# Substitutions in an antibody Fv directed at a CPCC family cysteine-rich protein

Target, a CPCC family cysteine-rich protein from an unclassified Phenylobacterium (possibly one domain of it): MTAETERTPSWPCACCGCATLKFSPWEDGHEGCPVCCWTDDQVQSRDPNFPGGANDVSLSEARENYRKLGVSDPQWIAYARPPRPDETPV

Starting design, heavy and light variable domains: VH: EVQLQQSGPGLVKPSQTLSLTCAISGDSIIGDFIFWNWIRQSPSRGLEWLGRTRYDGEVTNDYAVSVKSRITINPDTSKNQFSLQLNSVTPEDTAVYYCARKARIFSNKKSRFGMDVWGQGTMVTVSS VL: QAVVTQPASVSGSPGQSITISCTGTSSDVRYFGSVSWYQQHPGKAPKLIIYENSERASGISYRFSGSKSGNTASLTISGLQAEDEANYYCSSDASGTSFGGGTKVTVL

In silico complex, binder last:
């Protein structure tokens, strides 16, 4: 039922780089990445060391977590998934 | 308002397959951050998570180790429902079975997960 | 799979505060996971009251509060009322969902 107007994901997640986000950064929707579970946050994107905002860890820490564990924050490890072929960074 | 309505037989013979269905209204089974769970409860074991399914264009399932060899959870997007099948049941599988939605909630400028909607429960007795 | 433990029972008088603990068995507290709390009255499905350690579910009284420190989470019920008499379960989401054994709250 979400069908005909649903946007195709095309925007990269700031944490994992996968093309998983349906909304542009300009729409400021706090969209979650289904691969790494990072929630898009303009403040944290602009200041990667800021530990507040929509996520409990800074973007810098989230990127390190993703590299090591496949998830932005260890507390979300049960909710992450591998990227699909059409979501991988190119 | 999201509601979960369970159906299925309340009596199952040992060695047979327990089958239950959870129908979803007020929400879609399809979603990147929606997990559809089965949980059971008995006096001896308390609440026990059995597994979950997510359908975001592909099915992703996770099952509790204790039942992994006997359990299947299937989403049915055409009927907006999901099912539980538990094979080779014994009297130890006697319990109240619940389905539940766990979803990402953005609240207070934070992203959170909550298991906020539960089905009414189905008492299943495994007996000869 | 994270295993969590709770006391079997807690009691208090009307108007008092009580606290229920939920303790994880993992030695690495970073993976203790986020904790949820559920209230269950007899014959009813569990009801989410606290999720993500401290967030109140919609419609839940401010008398309920949650916290987590290290590998222990706590549910506090202040201003105890008769309707609070129920079983309370915690859960941890580290690797799937693990429920505690439940705590019977008795209002004296």
């Amino acid at each position: 039922m979400t069908a005909e107007t649903e946007r195709t994901p095309s925007w990269p997640c700031a944490c994992c780089g996968c093309a998983t986000l349906k909304f542009s950064p300009w729409e400021d929707g706090h969209e979650g990445c289904p691969v790494c579970c990072w929630t898009d946050d303009q403040v944290q994107s602009r200041d990667p060391n800021f530990p507040g905002g929509a996520n409990d860890v800074s973007l810098s820490e989230a990127r390190e977590n993703y590299r090591k564990l496949g998830v932005s924050d260890p507390q979300w490890i049960a909710y992450a998934r591998p990227p699909r072929p059409d979501e991988t960074p190119v | 308002e999201v509601q979960l309505q369970q159906s299925g037989p309340g009596l199952v013979k040992p060695s047979q397959t327990l089958s239950l269905t959870c129908a979803i209204s007020g929400d879609s089974i399809i979603g990147d951050f929606i997990f559809w769970n089965w949980i059971r409860q008995s006096p001896s074991r308390g609440l026990e998570w059995l597994g979950r399914t997510r359908y975001d264009g592909e099915v992703t399932n996770d099952y509790a180790v204790s039942v992994k060899s006997r359990i299947t959870i299937n989403p049915d997007t055409s009927k907006n429902q999901f099912s539980l099948q538990l094979n080779s049941v014994t009297p130890e599988d006697t319990a109240v079975y619940y389905c539940a939605r766990k979803a990402r909630i953005f609240s207070n400028k934070k992203s959170r997960f909550g298991m906020d909607v539960w089905g009414q429960g189905t008492m299943v007795t495994v007996s000869s | 799979q994270a295993v969590v433990t709770q006391p079997a029972s807690v009691s208090g008088s009307p108007g008092q505060s009580i606290t229920i603990s939920c303790t994880g068995t993992s030695s690495d507290v970073r993976y203790f996971g986020s904790v949820s709390w559920y209230q269950q009255h007899p014959g009813k499905a569990p009801k989410l009251i606290i999720y993500e350690n401290s967030e109140r579910a919609s419609g839940i009284s401010y008398r309920f509060s949650g916290s987590k420190s290290g590998n222990t989470a706590s549910l506090t019920i202040s201003g105890l009322q008769a309707e609070d008499e129920a079983n309370y379960y915690c859960s941890s989401d580290a690797s799937g969902t693990s429920f505690g054994g439940g705590t019977k709250v008795t209002v004296l």

The site combined a loop surface around target H30 to T39, a partly helical stretch bearing the aromatics W76 and Y79, and charged residues including D56, R81 and R84. The heavy chain made most of the starting contacts. Numbering is sequential along each chain and follows no antibody scheme.

All structures and outcomes described here were computed, and none was measured. Each design was compared with the working design, the best one up to that point.

## 1. Heavy positions 57 and 111

Heavy G to I at position 57 and S to F at position 111 together ranked level with the starting design, which was kept. In CDR-H3, F111 still packed against target T39 but lacked the serine's hydrogen bond, suggesting that this bond was dispensable. I57, in CDR-H2, only grazed target R84, and heavy D32 lost its packing on target P34.

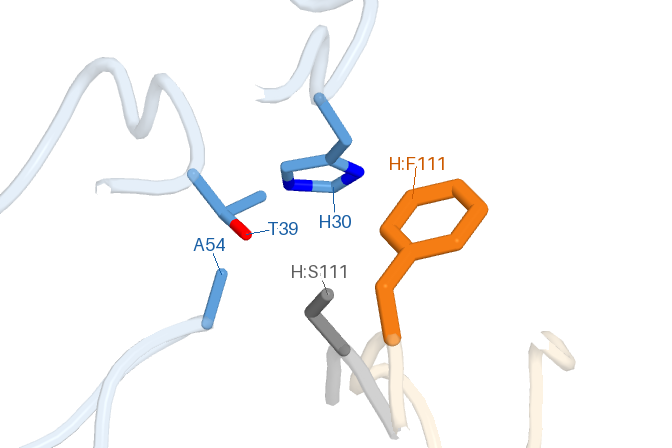
Heavy S to F at position 111 near target H30, T39 and A54, with the old side chain gray, the new one orange and target residues blue. Dashes in these pictures mark polar contacts in a single prediction; the text counts only contacts that most of the models share.

## 2. Heavy positions 56 and 113, light position 34

This design combined heavy D to L at position 56, heavy F to R at position 113 and light S to Y at position 34. It ranked worse and could not be placed reliably on the target. Leucine could not replace heavy D56's salt bridges to target R81 and R84, and arginine put a charge where F113 had met target W76 and Y79. Either change, or the added bulk near target Q75, may have been responsible.

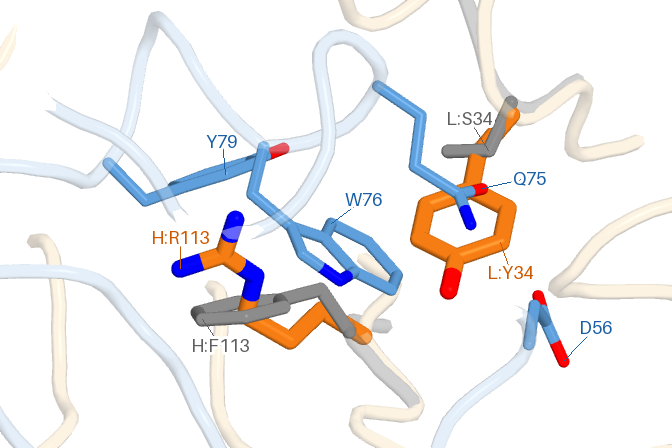
Heavy F to R at position 113 and light S to Y at position 34, overlaid on the earlier pose with target D56, Q75, W76 and Y79.

## 3. Light position 31

Light Y to P at position 31 was predicted to be harmful, leaving the pose uncertain. Y31 had no persistent target contact, so lost contacts did not explain the result. Proline restricts the backbone and may have distorted CDR-L1.

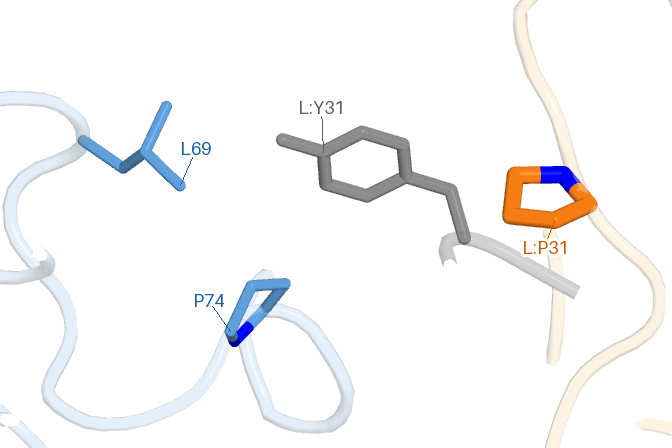
Light Y to P at position 31, shown with target L69 and P74.

## 4. Heavy position 112, light position 93

With heavy R to K at position 112 and light D to P at position 93, the design ranked better and became the working design. K112 gave up the arginine's salt bridge to target D56, while P93 exchanged a hydrogen bond to target Y79 for slight contact with A78 and Y79. These losses did not explain the gain, although removing a carboxylate beside an aromatic surface may have reduced the cost of shedding water.

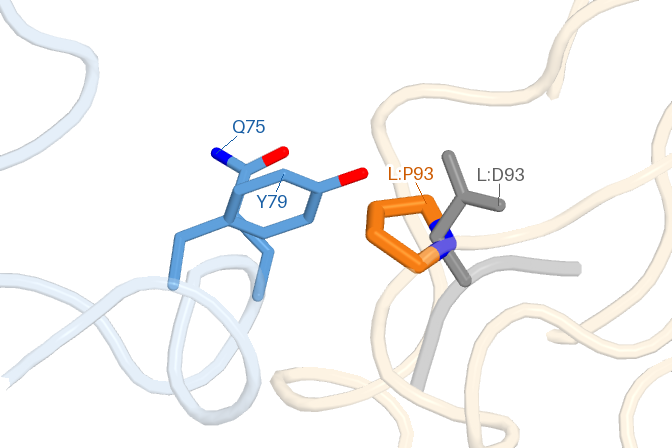
Light D to P at position 93 beside target Q75 and Y79.

## 5. Light positions 31 and 34

Pairing light Y to K at position 31 with S to F at position 34 ranked far worse, and no dependable pose emerged. Y31 had lacked a stable contact, while S34 had just reached target Q75 and W76. A ring may have crowded that spot, consistent with the tyrosine in design 2, but neither substitution at 34 was tested alone.

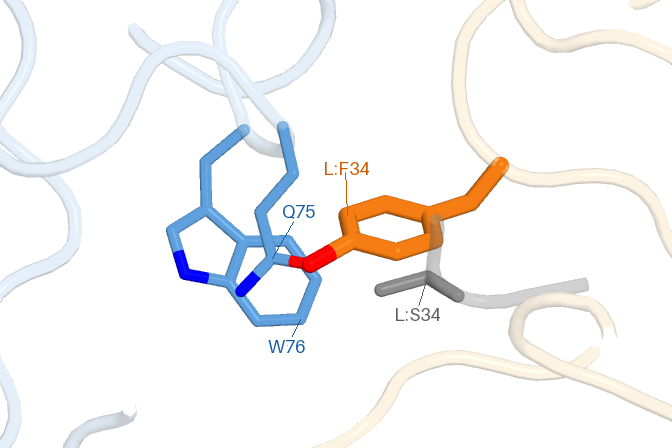
Light S to F at position 34 near target Q75 and W76.

## 6. Heavy positions 27 and 104

Heavy D to S at position 27 and R to I at position 104 were predicted to be harmless, and the working design stood. Position 27 remained away from the target. I104 traded the arginine's hydrogen bond to target T39 for packing on Y79. Heavy R52 also gained packing on Y79, while heavy R54 and D56 lost hydrogen bonds, so gains and losses may have balanced.

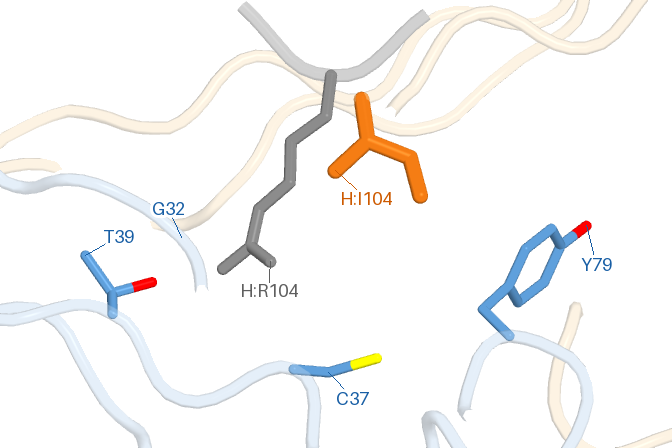
Heavy R to I at position 104 among target G32, C37, T39 and Y79.

## 7. Heavy positions 33 and 58, light position 30

The substitutions were heavy F to N at position 33, heavy E to G at position 58 and light R to G at position 30. The design ranked far worse and had no reliable placement. Heavy F33 had covered target G32, C33 and P34, heavy E58 had rested on R84, and light R30 on P74. Smaller side chains probably removed useful packing, though their shares could not be separated.

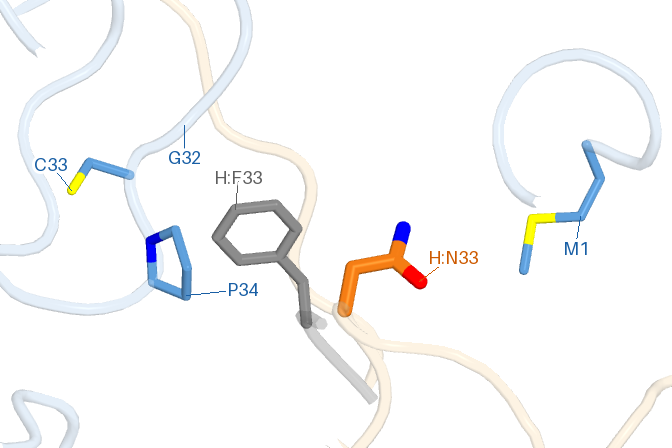
Heavy F to N at position 33, superposed on the earlier pose with target G32, C33 and P34.

## 8. Heavy position 33

On its own, heavy F to I at position 33 ranked worse, with an uncertain pose. Hydrophobicity was thus not sufficient at this CDR-H1 position. Isoleucine branches next to the backbone and may have fitted poorly against target G32 to P34, where the ring had lain.

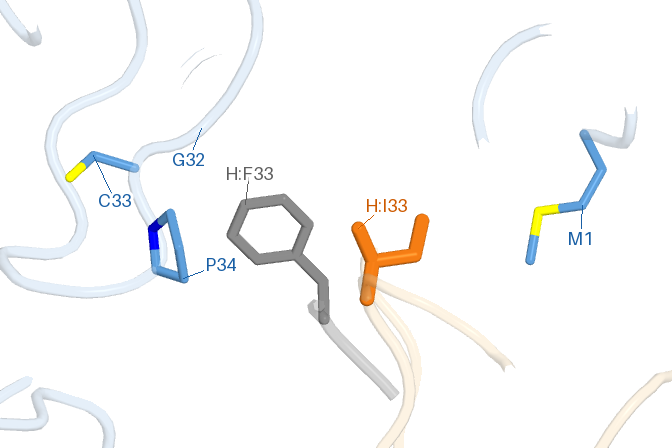
Heavy F to I at position 33, laid onto the earlier pose beside target G32, C33 and P34.

## 9. Heavy position 104

Heavy R to L at position 104 was predicted to be harmful and yielded no trustworthy pose. Leucine could not keep the hydrogen bond to target T39, but neither had the isoleucine tolerated in design 6. Side-chain shape, or that design's second substitution, may have made the difference.

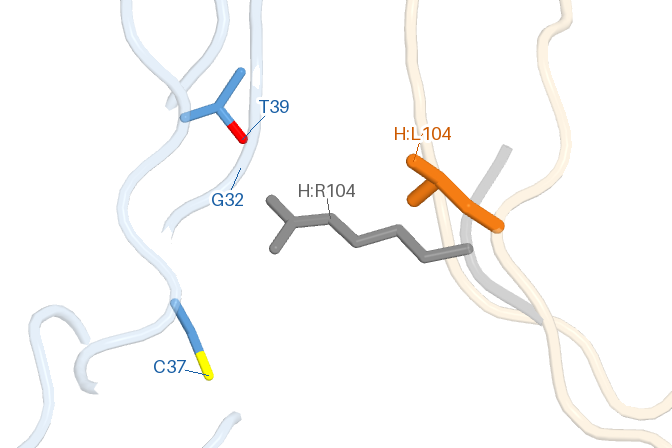
Heavy R to L at position 104, overlaid on the earlier pose with target G32, C37 and T39.

## 10. Heavy positions 33, 52 and 107

Heavy F to L at position 33, R to Y at position 52 and S to A at position 107 together ranked far better, and all were carried forward. L33 retained packing on target G32 and P34, perhaps because leucine, like phenylalanine, branches further from the backbone than isoleucine. In CDR-H2, Y52 preserved the hydrogen bond to the target A78 backbone and added packing on Y79, a dual role that suits a ring bearing a hydroxyl.

Position 107 made no lasting contact before or after. Heavy R54 gained a hydrogen bond to the target P34 backbone, although heavy D32 came close to the like-charged target E31. No substitution could be credited individually.

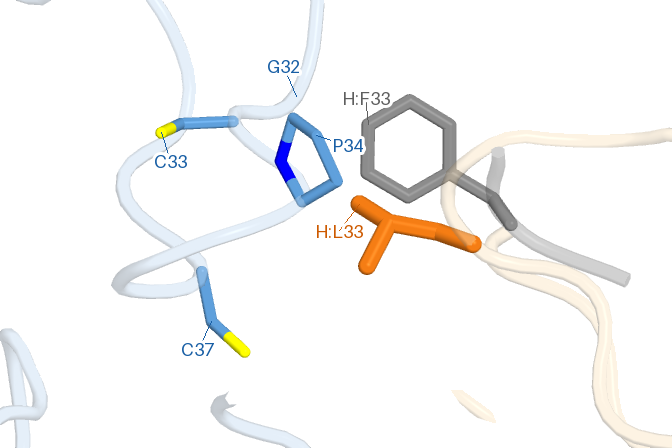
Heavy F to L at position 33 beside target G32, C33, P34 and C37.

## 11. Light positions 52 and 93

A design carrying light E to Q at position 52 and P to F at position 93 ranked worse. Q52 replaced an apparent repulsion from target D56 with a hydrogen bond and packed on W76. F93 packed on target Y79, where proline had lightly touched Q75, W76, A78 and Y79. The new contacts looked favorable, but light S34 lost its hydrogen bond to target Q75, possibly reflecting displacement by the larger ring.

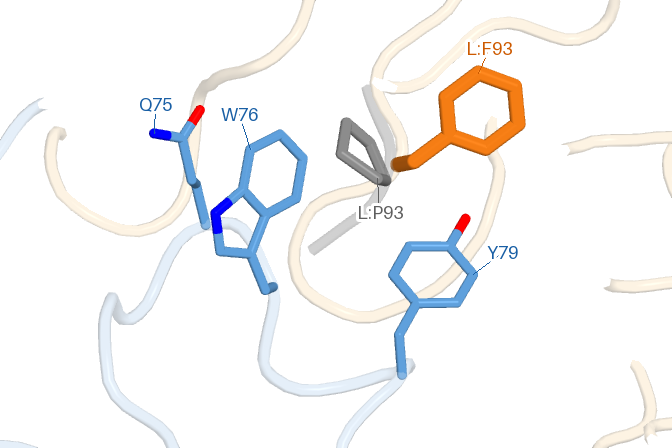
Light P to F at position 93 near target Q75, W76 and Y79.

## 12. Heavy positions 52 and 106

Reverting heavy Y to R at position 52, together with F to I at position 106, ranked far worse. R52 kept the bond to the target A78 backbone without packing on Y79, and I106 only brushed target H30 and T39, where F106 had packed on H30. The pose moved, costing heavy R54 its bond to target P34 and light Y31 the packing it had by then acquired on P74 and I77. This was consistent with a role for Y52, without isolating it.

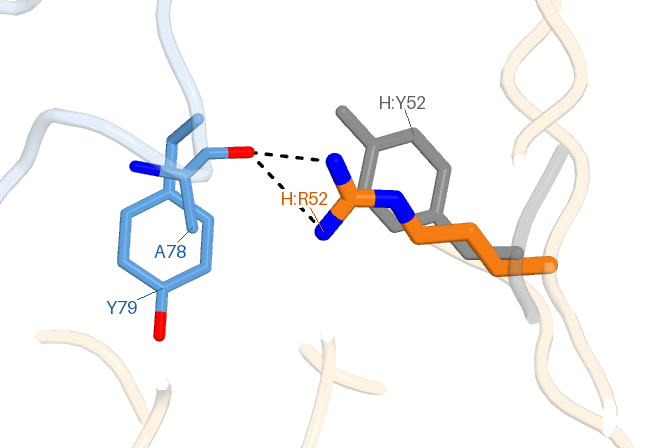
Heavy Y to R at position 52 next to target A78 and Y79.

## 13. Heavy positions 106 and 113

Heavy F to T at position 106 and F to I at position 113 left the ranking essentially unchanged and were not retained. I113 still packed on target W76, so an aliphatic group appeared adequate there. T106 scarcely reached target H30, but heavy K109 gained packing and a hydrogen bond there, and light A94 formed a backbone bond with target Q75. These may have offset losses that included the salt bridge from heavy K110 to target D56.

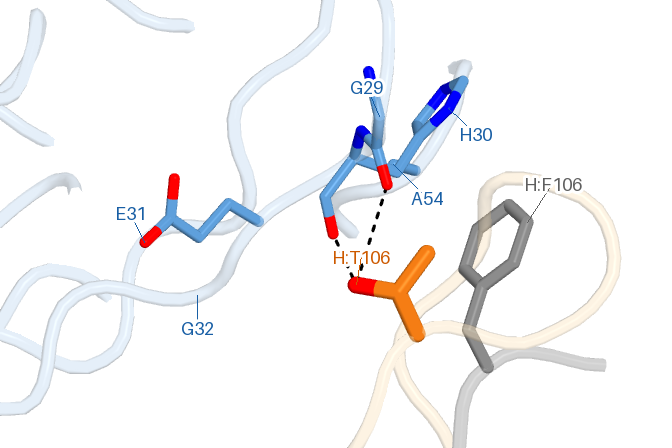
Heavy F to T at position 106, with target H30, E31, G32 and A54.

## 14. Heavy position 35

The single substitution of heavy F to L at position 35 was predicted to be harmful. L35 still packed on target Y79, but heavy Y52 and R54 lost their bonds to the backbone of target A78 and P34. New salt bridges from heavy D32 to target R81 and R84 did not compensate. The ring probably helped hold its neighbors in register.

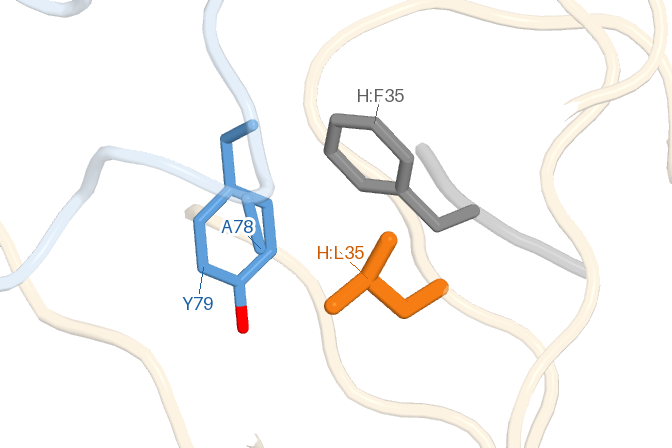
Heavy F to L at position 35 beside target A78 and Y79.

## 15. Heavy position 111

Heavy S to T at position 111 was predicted to be harmless, and serine was kept. T111 packed on target W76 instead of bonding to and packing on T39, and heavy F106 took up packing on T39. As in design 1, the serine's hydrogen bond appeared unnecessary.

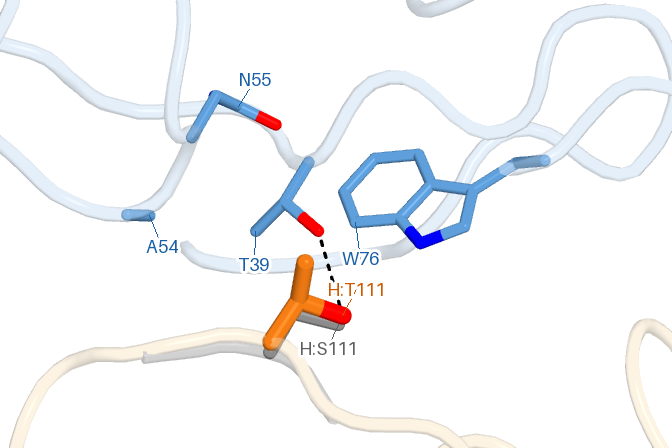
Heavy S to T at position 111 among target T39, A54, N55 and W76.

## 16. Light position 93

Light P to E at position 93 ranked worse. Like proline, E93 made only marginal contact with target Q75, A78 and Y79, but light Y31 lost its packing on target I77 and light S34 its backbone bond to Q75. Given designs 4 and 11, this CDR-L3 position seemed to prefer a compact, uncharged residue.

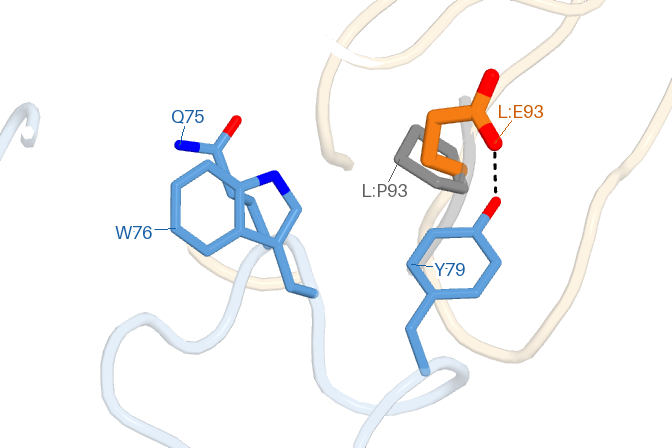
Light P to E at position 93 near target Q75, W76 and Y79.

## 17. Heavy position 115

Heavy M to A at position 115 was predicted to be helpful and entered the working design. Neither residue contacted the target steadily, yet light R30 gained a hydrogen bond to target N65, while heavy R104 lost packing on G32. The effect was presumably indirect, perhaps through the seating of the CDR-H3 base against the light chain.

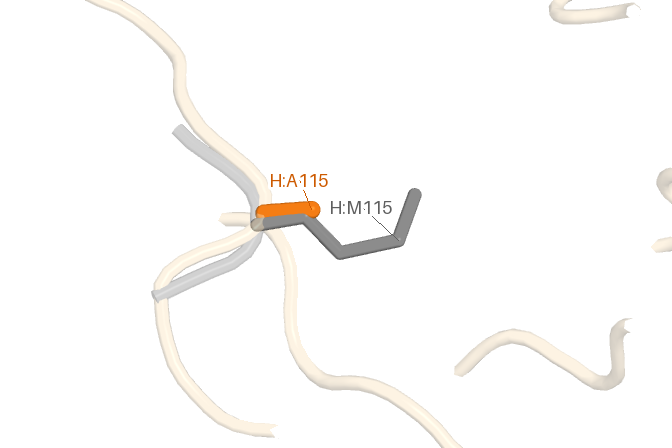
Heavy M to A at position 115, with no target residue near enough to be drawn.

## 18. Heavy positions 33, 104 and 106

Combining heavy L to T at position 33, R to Q at position 104 and F to W at position 106 ranked far worse. Q104 formed a hydrogen bond to target T39, which arginine had only skimmed, and W106 preserved packing on H30 and A54. T33, however, barely reached target G32 and P34. That loss was a plausible but unisolated cause, since threonine shares the early branching of the isoleucine in design 8.

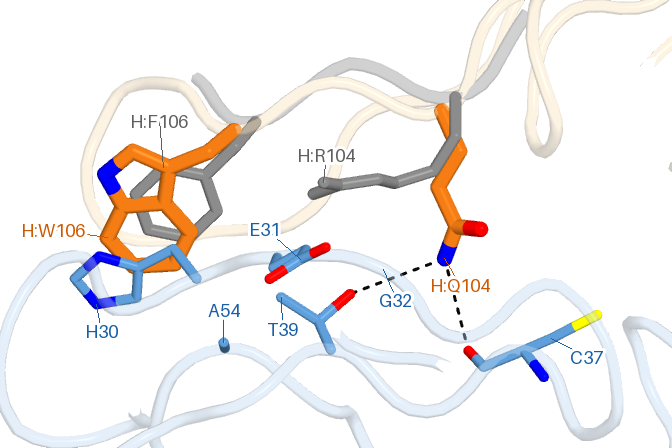
Heavy F to W at position 106 and R to Q at position 104, with target H30, G32, T39 and A54.

## Final design and target preferences

Design 17 was the best overall and ranked far better than the start, with a confidently predicted interface. It carried heavy L33, Y52, A107, K112 and A115, and light P93.

Final sequence: VH: EVQLQQSGPGLVKPSQTLSLTCAISGDSIIGDLIFWNWIRQSPSRGLEWLGYTRYDGEVTNDYAVSVKSRITINPDTSKNQFSLQLNSVTPEDTAVYYCARKARIFANKKSKFGADVWGQGTMVTVSS VL: QAVVTQPASVSGSPGQSITISCTGTSSDVRYFGSVSWYQQHPGKAPKLIIYENSERASGISYRFSGSKSGNTASLTISGLQAEDEANYYCSSPASGTSFGGGTKVTVL

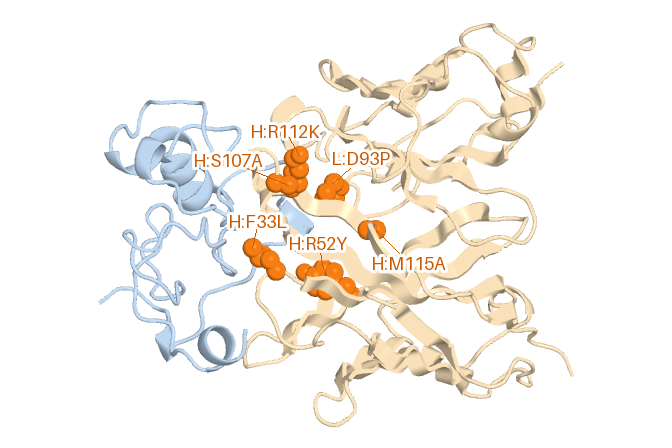
The final complex, with the target pale blue, the binder pale orange and side chains that differ from the start as orange spheres.

The predictions favored nonpolar packing around target Y79 and W76, supplied by heavy F35 and F113 and a compact light P93. Heavy 35 preferred its ring to leucine, whereas heavy 113 appeared to accept isoleucine. Target G32 and P34 suited leucine or phenylalanine at heavy 33, and the best designs used heavy Y52 to bond to the A78 backbone. Around this core, heavy D56 paired with target R81 and R84, and light R30, Y31 and S34 met the stretch from P74 to I77. Heavy 111 was permissive, and alanine was preferred to methionine at heavy 115, outside the interface.

The predictions disfavored isoleucine at heavy 33, leucine at heavy 104, proline at light 31 and glutamate at light 93. Polar residues at heavy 33 and rings at light 34 or 93 were also suspect, although tested only in combinations. Added hydrogen bonds or salt bridges did not reliably improve a design when neighboring contacts were lost.